Sequence changes in a nanobody designed against a DUF1735 domain-containing protein

Target, a DUF1735 domain-containing protein from Sphingobacteriaceae: MKNLTLILLCIASLGLASCQKDTIINQTTPNRTIVLDVASSAWTLTSDNLTYYTILNVPEIDQFSLDNEAVLVYISYDNGATYLQMPFVYNVDAYSTVISKGKVEIDIQSSDNQATQPIKPTGNVRVKVVLIAAENVT

Starting nanobody (VHH), numbered sequentially along the chain: QVQLQESGGGLVQPGGSLRLSCAASGTDDPIVLFGWYRQAPGKERELVASITLAGRTVYAESVEGRFTISRDNVKNTLYLQMNSLKPEDTAMYYCRDDDKGSWGQGTQVTVSS

Predicted starting complex, target first:
């Protein structure tokens, strides 16, 4: 009776130990989506009249994101019904991005040969930023 | 806790040149939006020039073509090259981290004959 009880307790404890899985905490982060609205008034024209820019706060972009993640940027002119992926050309104006810690800069520049002033959005645009986790294998 | 320190101000004759510097310390992060401002006696503080991390620049109309803003992102230092100085450029010149709203203590520029 006592030996059977001890054997059952040992089997139960071994069963619990053998069911334990090694948990490896990967250094990857989940993919994240940040959506921002940008008013027409938020665009700044450079003094040479060749660039409209806006600088967006995206605090989710930290040094780890800069070093290890892809940052994808999309813009919607129609309140999120359709999105254009950066970089793109819209009616001769080229849209591009500069990514830094906590920031996304969007630049609009004419792509024609006339060095013309670009056209900024006249209404609200929706910006979607997607952070894509990746394993750094270098 | 960004700390901004201006230098390079002084007394100069009309038509002369000065180069202002602003050293940022207390952070390892680049300043995303850097600006030079000035305040003349009896006037409000005004933007002179600003520069983004990517080098996009805005100038006040009164200084365009005479002043050049630049930055060294490695040293986290802002510059203002001021050429063809006029008496109306006389002011206290301040650098600013426009994103965080931090100000330097200022450097005096005096243009007089």
């Amino acid at each position: 009776m006592k030996n059977l009880t001890l054997i059952l307790l040992c089997i139960a404890s071994l069963g619990l130990a053998s069911c334990q899985k090694d948990t490896i905490i990967n250094q990857t982060t989940p993919n994240r989506t940040i959506v921002l609205d940008v008013a027409s008034s938020a665009w700044t024209l450079t003094s040479d009249n060749l660039t409209y820019y806006t600088i967006l706060n995206v605090p989710e972009i930290d040094q780890f994101s800069l070093d290890n993640e892809a940052v994808l940027v999309y813009i919607s002119y129609d309140n999120g019904a359709t999105y254009l992926q950066m970089p793109f050309v819209y009616n001769v104006d080229a849209y591009s991005t500069v990514i830094s810690k906590g920031k996304v800069e969007i630049d609009i520049q004419s792509s024609d040969n006339q060095a013309t002033q670009p056209i900024k959005p006249t209404g609200n645009v929706r910006v979607k930023v997607v952070l894509i986790a990746a394993e750094n294998v270098t | 806790q960004v700390q901004l320190q201006e230098s390079g101000g002084g007394l100069v004759q009309p038509g002369g040149s000065l180069r202002l510097s602003c050293a940022a310390s207390g952070t390892d992060d680049p300043i995303v939006l850097f600006g030079w401002y000035r305040q003349a006696p009896g006037k409000e503080r005004e933007l002179v020039a600003s520069i983004t991390l990517a080098g996009r620049t805005v100038y006040a109309e009164s200084v365009e073509g005479r002043f050049t803003i630049s930055r060294d992102n490695v040293k986290n230092t802002l510059y203002l090259q001021m050429n063809s100085l006029k008496p109306e450029d006389t002011a206290m010149y301040y650098c600013r981290d426009d994103d965080k709203g931090s100000w330097g203590q200022g450097t005096q520029v005096t243009v007089s004959s």

All structures and binding outcomes described here are computed predictions, not assay results.

Step 1. If L53N and A54Y are made in CDR2, the binder is predicted to bind far worse than the starting sequence, which remains the working design. Originally, L53 grazes target S100 and A54 grazes target V98 and E105; the variant cannot be placed reliably. Tyrosine may be too bulky against these strand residues, or asparagine too polar a replacement for leucine, but the two effects are not separated.

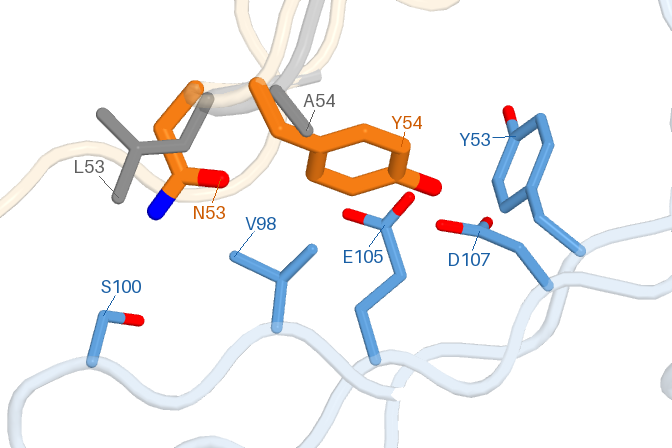
L53N and A54Y overlaid on the earlier pose, with old side chains gray, new ones orange, and target Y53, V98, S100, E105 and D107 blue. The close-ups each come from a single predicted structure, whose polar contacts are dashed; the text goes by what most predictions agree on, which may be fewer bonds.

Step 2. Comparing D29K and V58H with the working design gives far worse predicted binding. Beforehand, D29 in CDR1 rests against target K101 and forms a salt bridge with it, while V58 in CDR2 brushes target T44 to S47 and Y53. No dependable binding mode emerges afterwards. Lysine would face a like charge, a plausible penalty, and histidine may also fit poorly beside the target loop.

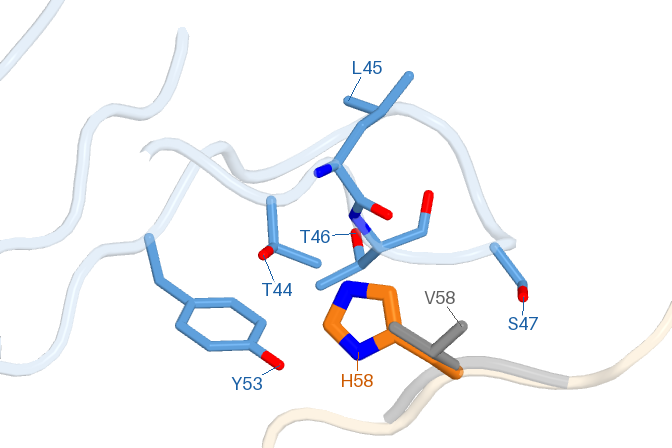
V58H overlaid on the earlier pose, beside target T44 to S47 and Y53.

Step 3. The A54R and D98E variant binds far worse in the prediction, and its position on the target is uncertain. D98 in CDR3 has no persistent target contact to lose, whereas A54 lies close to target V98 and E105. Crowding by arginine is therefore the more obvious explanation, despite the nearby negative charge, although D98E cannot be excluded.

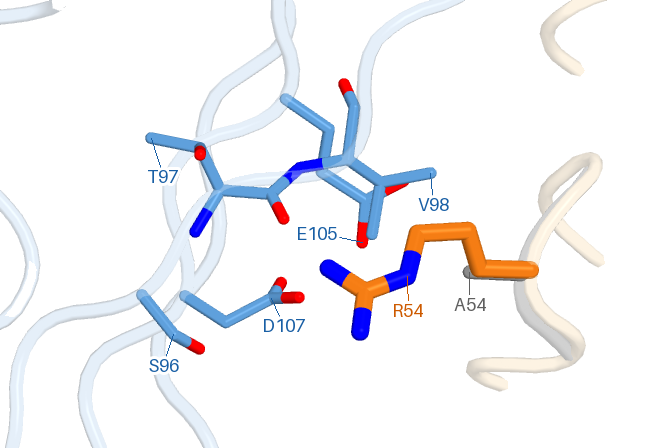
A54R overlaid on the earlier pose, near target V98, E105 and D107.

Step 4. For the V32P and Y59W variant, predicted affinity rises, and it becomes the working design. In CDR1, P32 keeps valine's contact with target K103 but gives up target I55. In CDR2, W59 retains the backbone hydrogen bond and packing with target S47, and its larger ring also reaches target D48. Elsewhere, binder T52 gains packing and a hydrogen bond with target E105, while binder R56 loses its salt bridge to that residue. The added contacts may explain the gain, which cannot be assigned to either change alone.

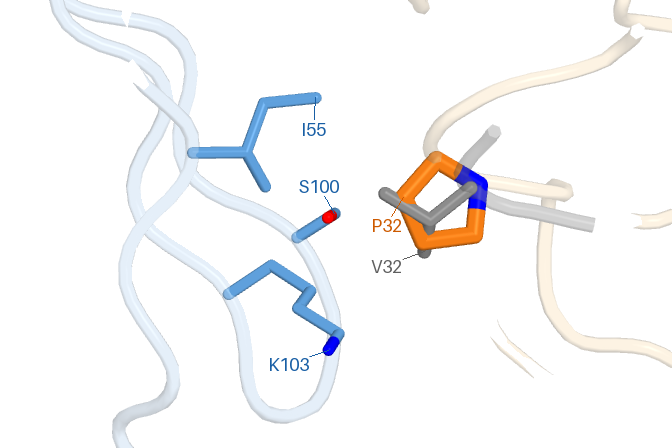
V32P with target I55, S100 and K103.

Step 5. One would expect the D29S and P32K variant to bind far more weakly than the working design. It yields no well-defined complex. Serine cannot reproduce the salt bridge from D29 to target K101, and lysine brings a positive charge where P32 meets target K103. Both changes plausibly make CDR1 a poorer match for these two target lysines.

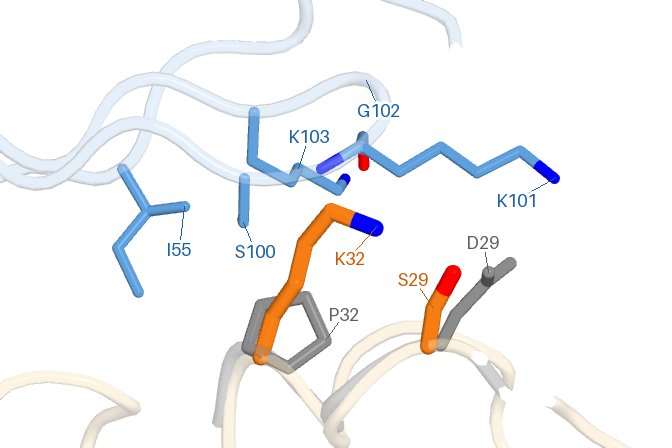
D29S and P32K overlaid on the earlier pose, near target I55, K101 and K103.

Step 6. With T57K and V58N, the binder is predicted to outperform the working design, and both changes are carried forward. K57 keeps threonine's backbone-to-backbone hydrogen bond with target S47, which does not involve the side chain. Where V58 only skims the target loop, N58 hydrogen bonds to the backbone of target L45 and lies against target T46. An amide suits an exposed backbone and may account for the gain, though it is not tested apart from T57K.

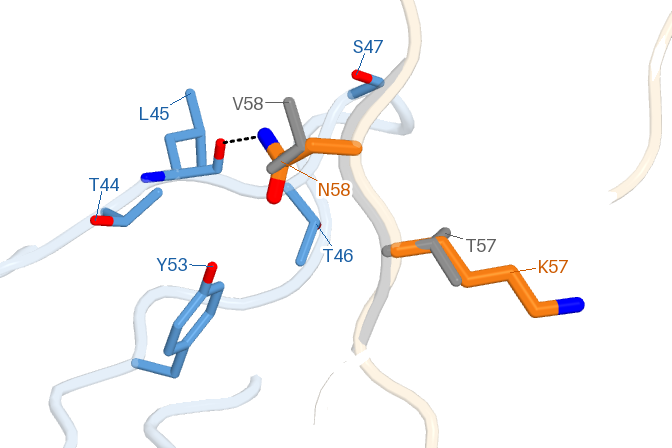
T57K and V58N with target T44 to S47 and Y53.

Step 7. If T52I and L53P are made, predicted binding is far worse, with no reliable placement. In the working design, T52 contacts target Y53, I55 and E105, and L53 sits against target V98. Isoleucine lacks the hydroxyl with which threonine hydrogen bonds to target E105, and proline may distort the CDR2 backbone.

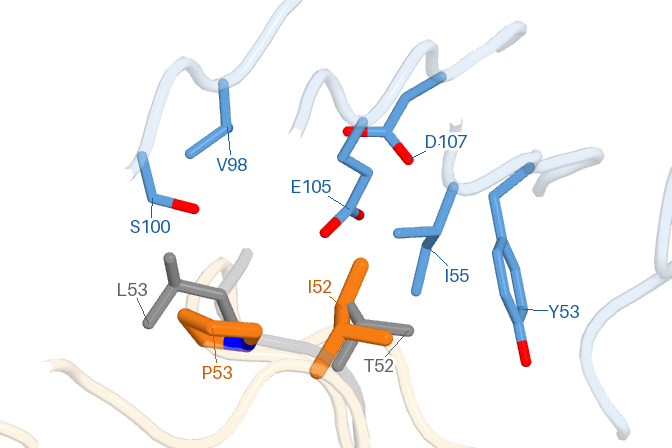
T52I and L53P overlaid on the earlier pose, near target Y53, I55, V98 and E105.

Step 8. Set against the working design, T52I with L53T gives far worse predicted binding. The complex is again unresolved, so proline is not needed for such a loss. Suspicion falls on the shared T52I, which removes the side-chain hydrogen bond to target E105, but threonine at binder position 53 may also cover target V98 less well than leucine.

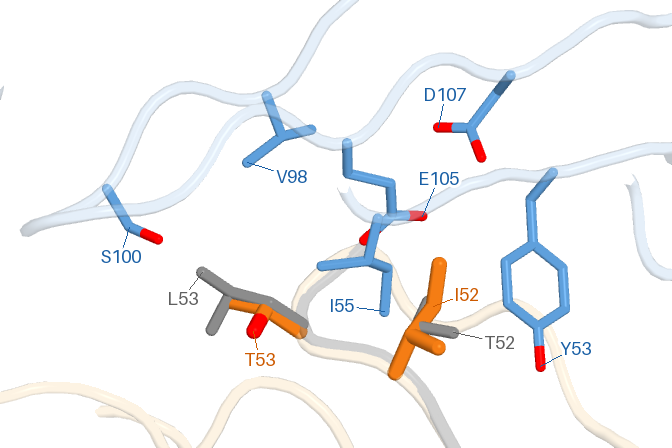
T52I and L53T overlaid on the earlier pose, near target Y53, I55, V98 and E105.

Step 9. The L53N and N58W variant is modelled as binding far worse and has no settled orientation. Asparagine puts a polar group where L53 meets the hydrophobic target V98. Tryptophan puts a large ring where the compact N58 engages target L45 and T46. Either mismatch could be responsible.

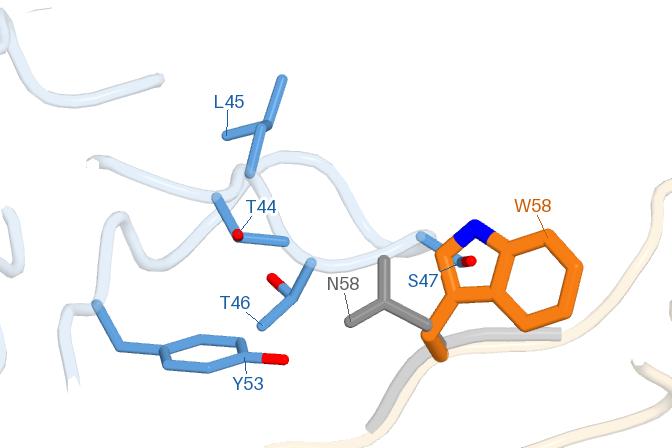
N58W overlaid on the earlier pose, beside target T44 to S47 and Y53.

Step 10. For the D29Q and N58L variant, computed affinity falls steeply relative to the working design, and no trustworthy interface remains. Glutamine lacks the charge that pairs D29 with target K101. Leucine is close to asparagine in size, but its side chain cannot hydrogen bond to the backbone of target L45. Losing one or both polar interactions is a likely cause.

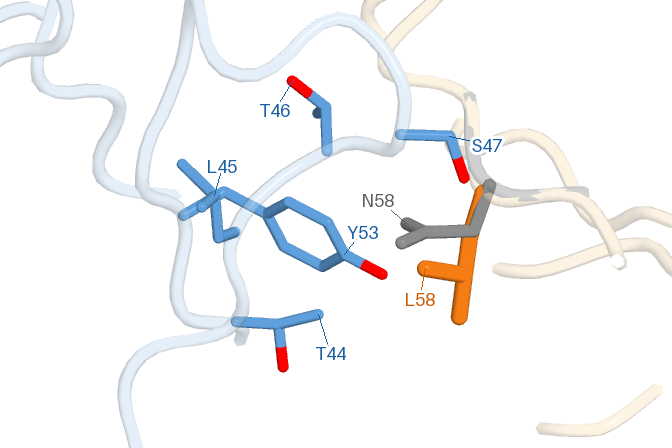
N58L overlaid on the earlier pose, beside target T44 to S47 and Y53.

Step 11. The L33Y and K57R variant is expected to bind far more weakly than the working design. Before the changes, L33 in CDR1 lightly contacts target Y53 and I55, and K57 bonds to target S47 through its backbone; afterwards, the placement is uncertain. Arginine preserves the charge and could make the same backbone bond, so crowding by tyrosine seems likelier, although the contacts do not establish this.

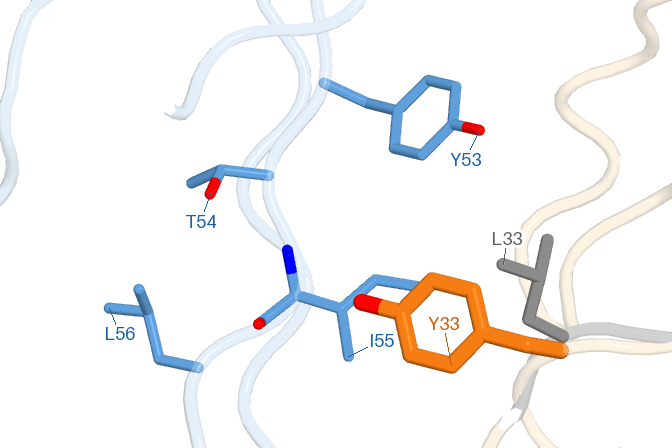
L33Y overlaid on the earlier pose, beside target Y53 to L56.

Step 12. With N58I and W59Y, the binder is predicted to underperform the working design by a wide margin, and it cannot be positioned with confidence. Isoleucine removes the amide that bonds to target L45, and tyrosine may forfeit tryptophan's contact with target D48. However, the similar V58 and Y59 pair supports a defined interface in the starting design, so these contacts do not fully explain the size of the loss.

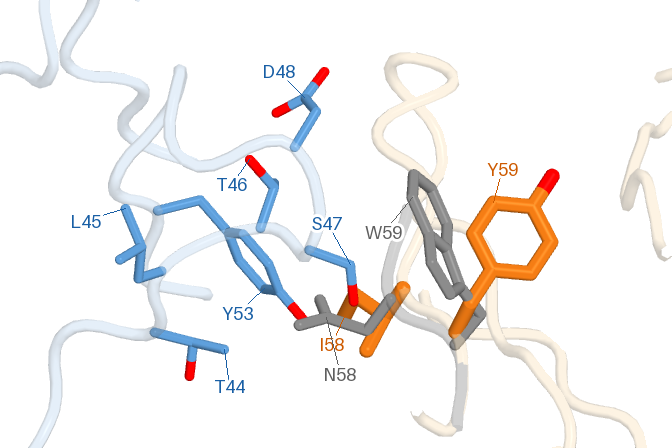
N58I and W59Y overlaid on the earlier pose, beside target T44 to D48 and Y53.

Step 13. If D29E and N58D are made, the binder is expected to bind far worse, and its modelled arrangement is unreliable. Both changes look conservative. Yet glutamate's extra length may misalign the salt bridge to target K101, and aspartate, unlike asparagine, has no side-chain donor to offer the backbone of target L45. Similar charge or shape is apparently insufficient in at least one of these positions.

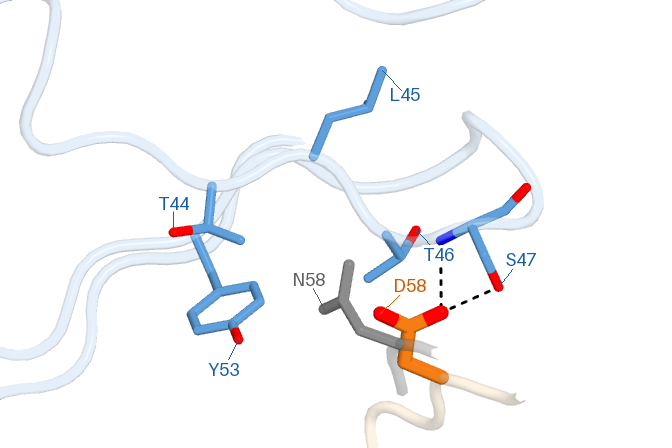
N58D with target T44 to S47 and Y53.

Step 14. Comparing L53I and R56G with the working design gives better predicted binding, and both changes are adopted. I53 keeps leucine's contact with target V98 and gains a backbone hydrogen bond to target E105, while binder A54 loses one. G56 merely brushes target T46, giving up arginine's packing with target T51, Y53 and D107 and its salt bridge to D107. Binder T52 also loses packing with target I55 and E105. The contacts alone do not explain the improvement; glycine's flexibility or isoleucine's branching may favor a better CDR2 conformation.

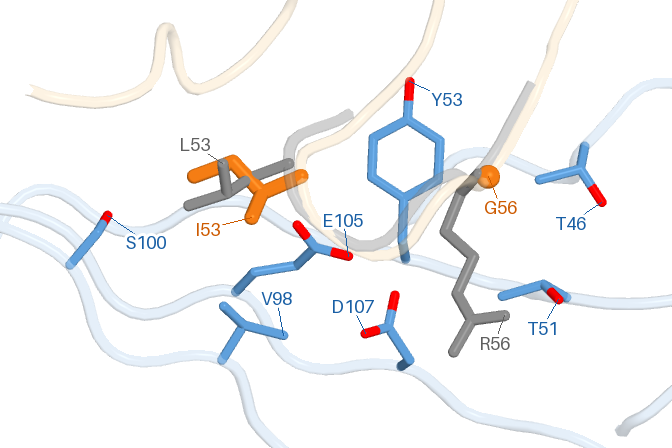
L53I and R56G with target T46, T51, Y53, V98, E105 and D107.

Step 15. The L33F and D99G variant binds far worse in the prediction, with no clear binding mode. Glycine removes the carboxylate through which D99 in CDR3 pairs with target K103. Phenylalanine, like tyrosine in step 11, introduces a ring where L33 just reaches target Y53 and I55. Lost charge pairing and crowding are both plausible causes.

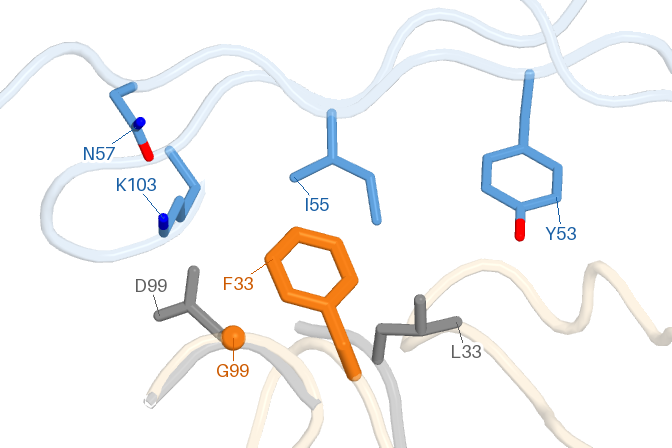
L33F and D99G overlaid on the earlier pose, near target Y53, I55, N57 and K103.

Step 16. For the A54Q and G56E variant, predicted affinity falls sharply, and the complex is poorly defined. A54 only skims target V98, E105 and D107, as G56 does target T46. Glutamate may be repelled by the acidic target residues nearby. Glutamine, like tyrosine and arginine before it, enlarges binder position 54, which suggests that light contact there does not mean spare room.

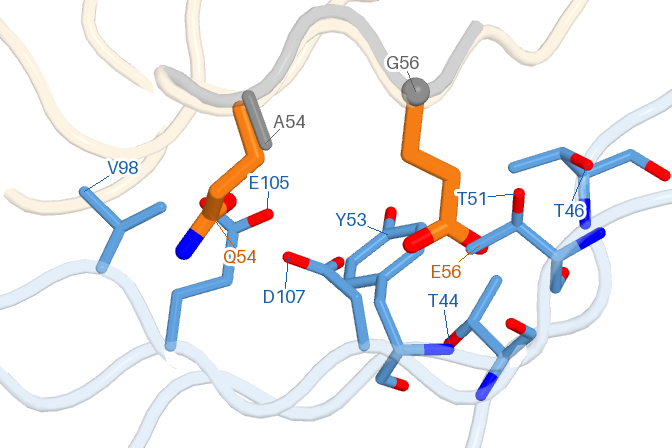
A54Q and G56E overlaid on the earlier pose, near target T46, V98, E105 and D107.

Step 17. One would expect the D29R and I53Q variant to bind far more weakly than the working design. R29 leaves target K101 and forms a salt bridge with target D67 instead. Q53 still contacts target V98 and adds a hydrogen bond to target S100, but loses the backbone bond to target E105. Binder N58 also exchanges its contacts with target L45 and T46 for a hydrogen bond to target Y53. The interface appears to shift, and the new bonds seemingly do not compensate for those lost.

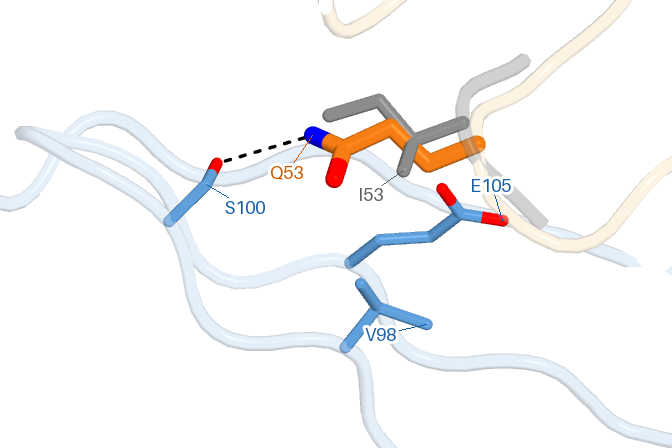
I53Q with target V98, S100 and E105.

Step 18. With L33I and T52V, the binder is predicted to underperform the working design, which is retained. I33 engages target I55 more fully than leucine does. V52 keeps contact with target Y53 and adds packing with target I55 and E105, but loses threonine's hydrogen bond to E105; binder N58 also loses its packing with target T46. Because valine closely matches threonine in shape, the result suggests that the hydroxyl matters more than the added packing, although L33I may contribute.

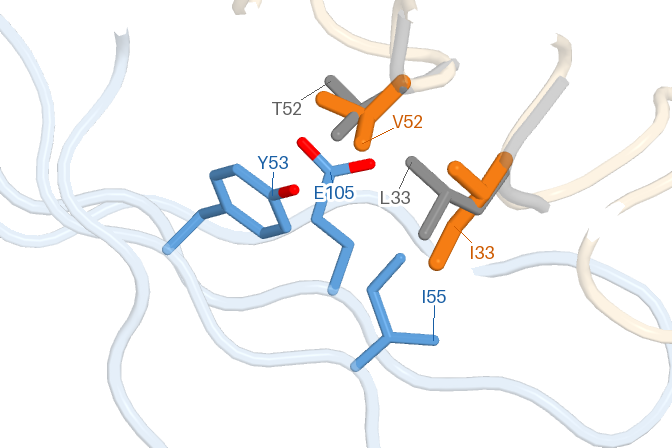
L33I and T52V with target Y53, I55 and E105.

The best design overall is that of step 14, which carries V32P, L53I, R56G, T57K, V58N and Y59W. It is predicted to bind far better than the starting nanobody, and its interface is modelled with confidence.

Final sequence: QVQLQESGGGLVQPGGSLRLSCAASGTDDPIPLFGWYRQAPGKERELVASITIAGGKNWAESVEGRFTISRDNVKNTLYLQMNSLKPEDTAMYYCRDDDKGSWGQGTQVTVSS

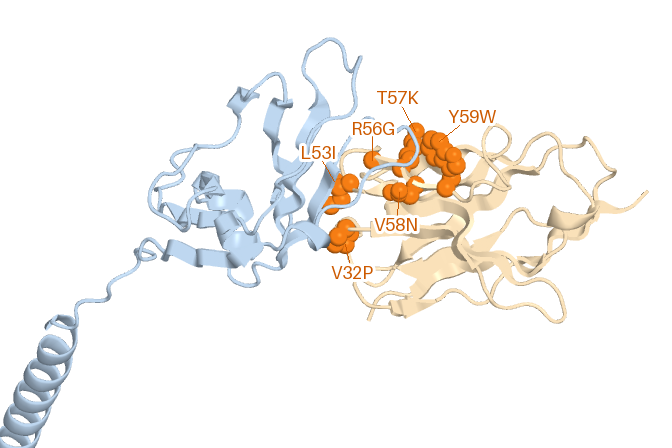
The whole final complex, with the target pale blue, the binder pale orange and side chains that differ from the start as orange spheres.

The predictions favor a binder that engages three parts of this target, although paired changes make each single-position preference an inference. At target K101 and K103, they favor aspartates at binder positions 29 and 99 for salt bridges, with a compact, nonpolar residue such as P32 against K103. On the target strands, they favor a small hydroxyl-bearing residue, T52, that contacts target Y53 and hydrogen bonds to target E105, and an aliphatic residue, I53, over target V98. Along the target loop from L45 to D48, they favor a neutral amide at binder position 58, backbone hydrogen bonds from binder positions 57 and 59 to target S47, and a broad aromatic side chain, W59, that reaches target D48.

The predictions also favor keeping binder position 54 small and position 33 aliphatic, and they allow glycine at 56 despite the lost salt bridge. Binder changes that accompany weaker predicted binding, and are best avoided, include replacing D29 or D99, placing lysine at 32, removing the hydroxyl at 52, introducing proline or a polar residue at 53, enlarging 54, adding a ring at 33, and exchanging N58 for a hydrophobic or acidic residue.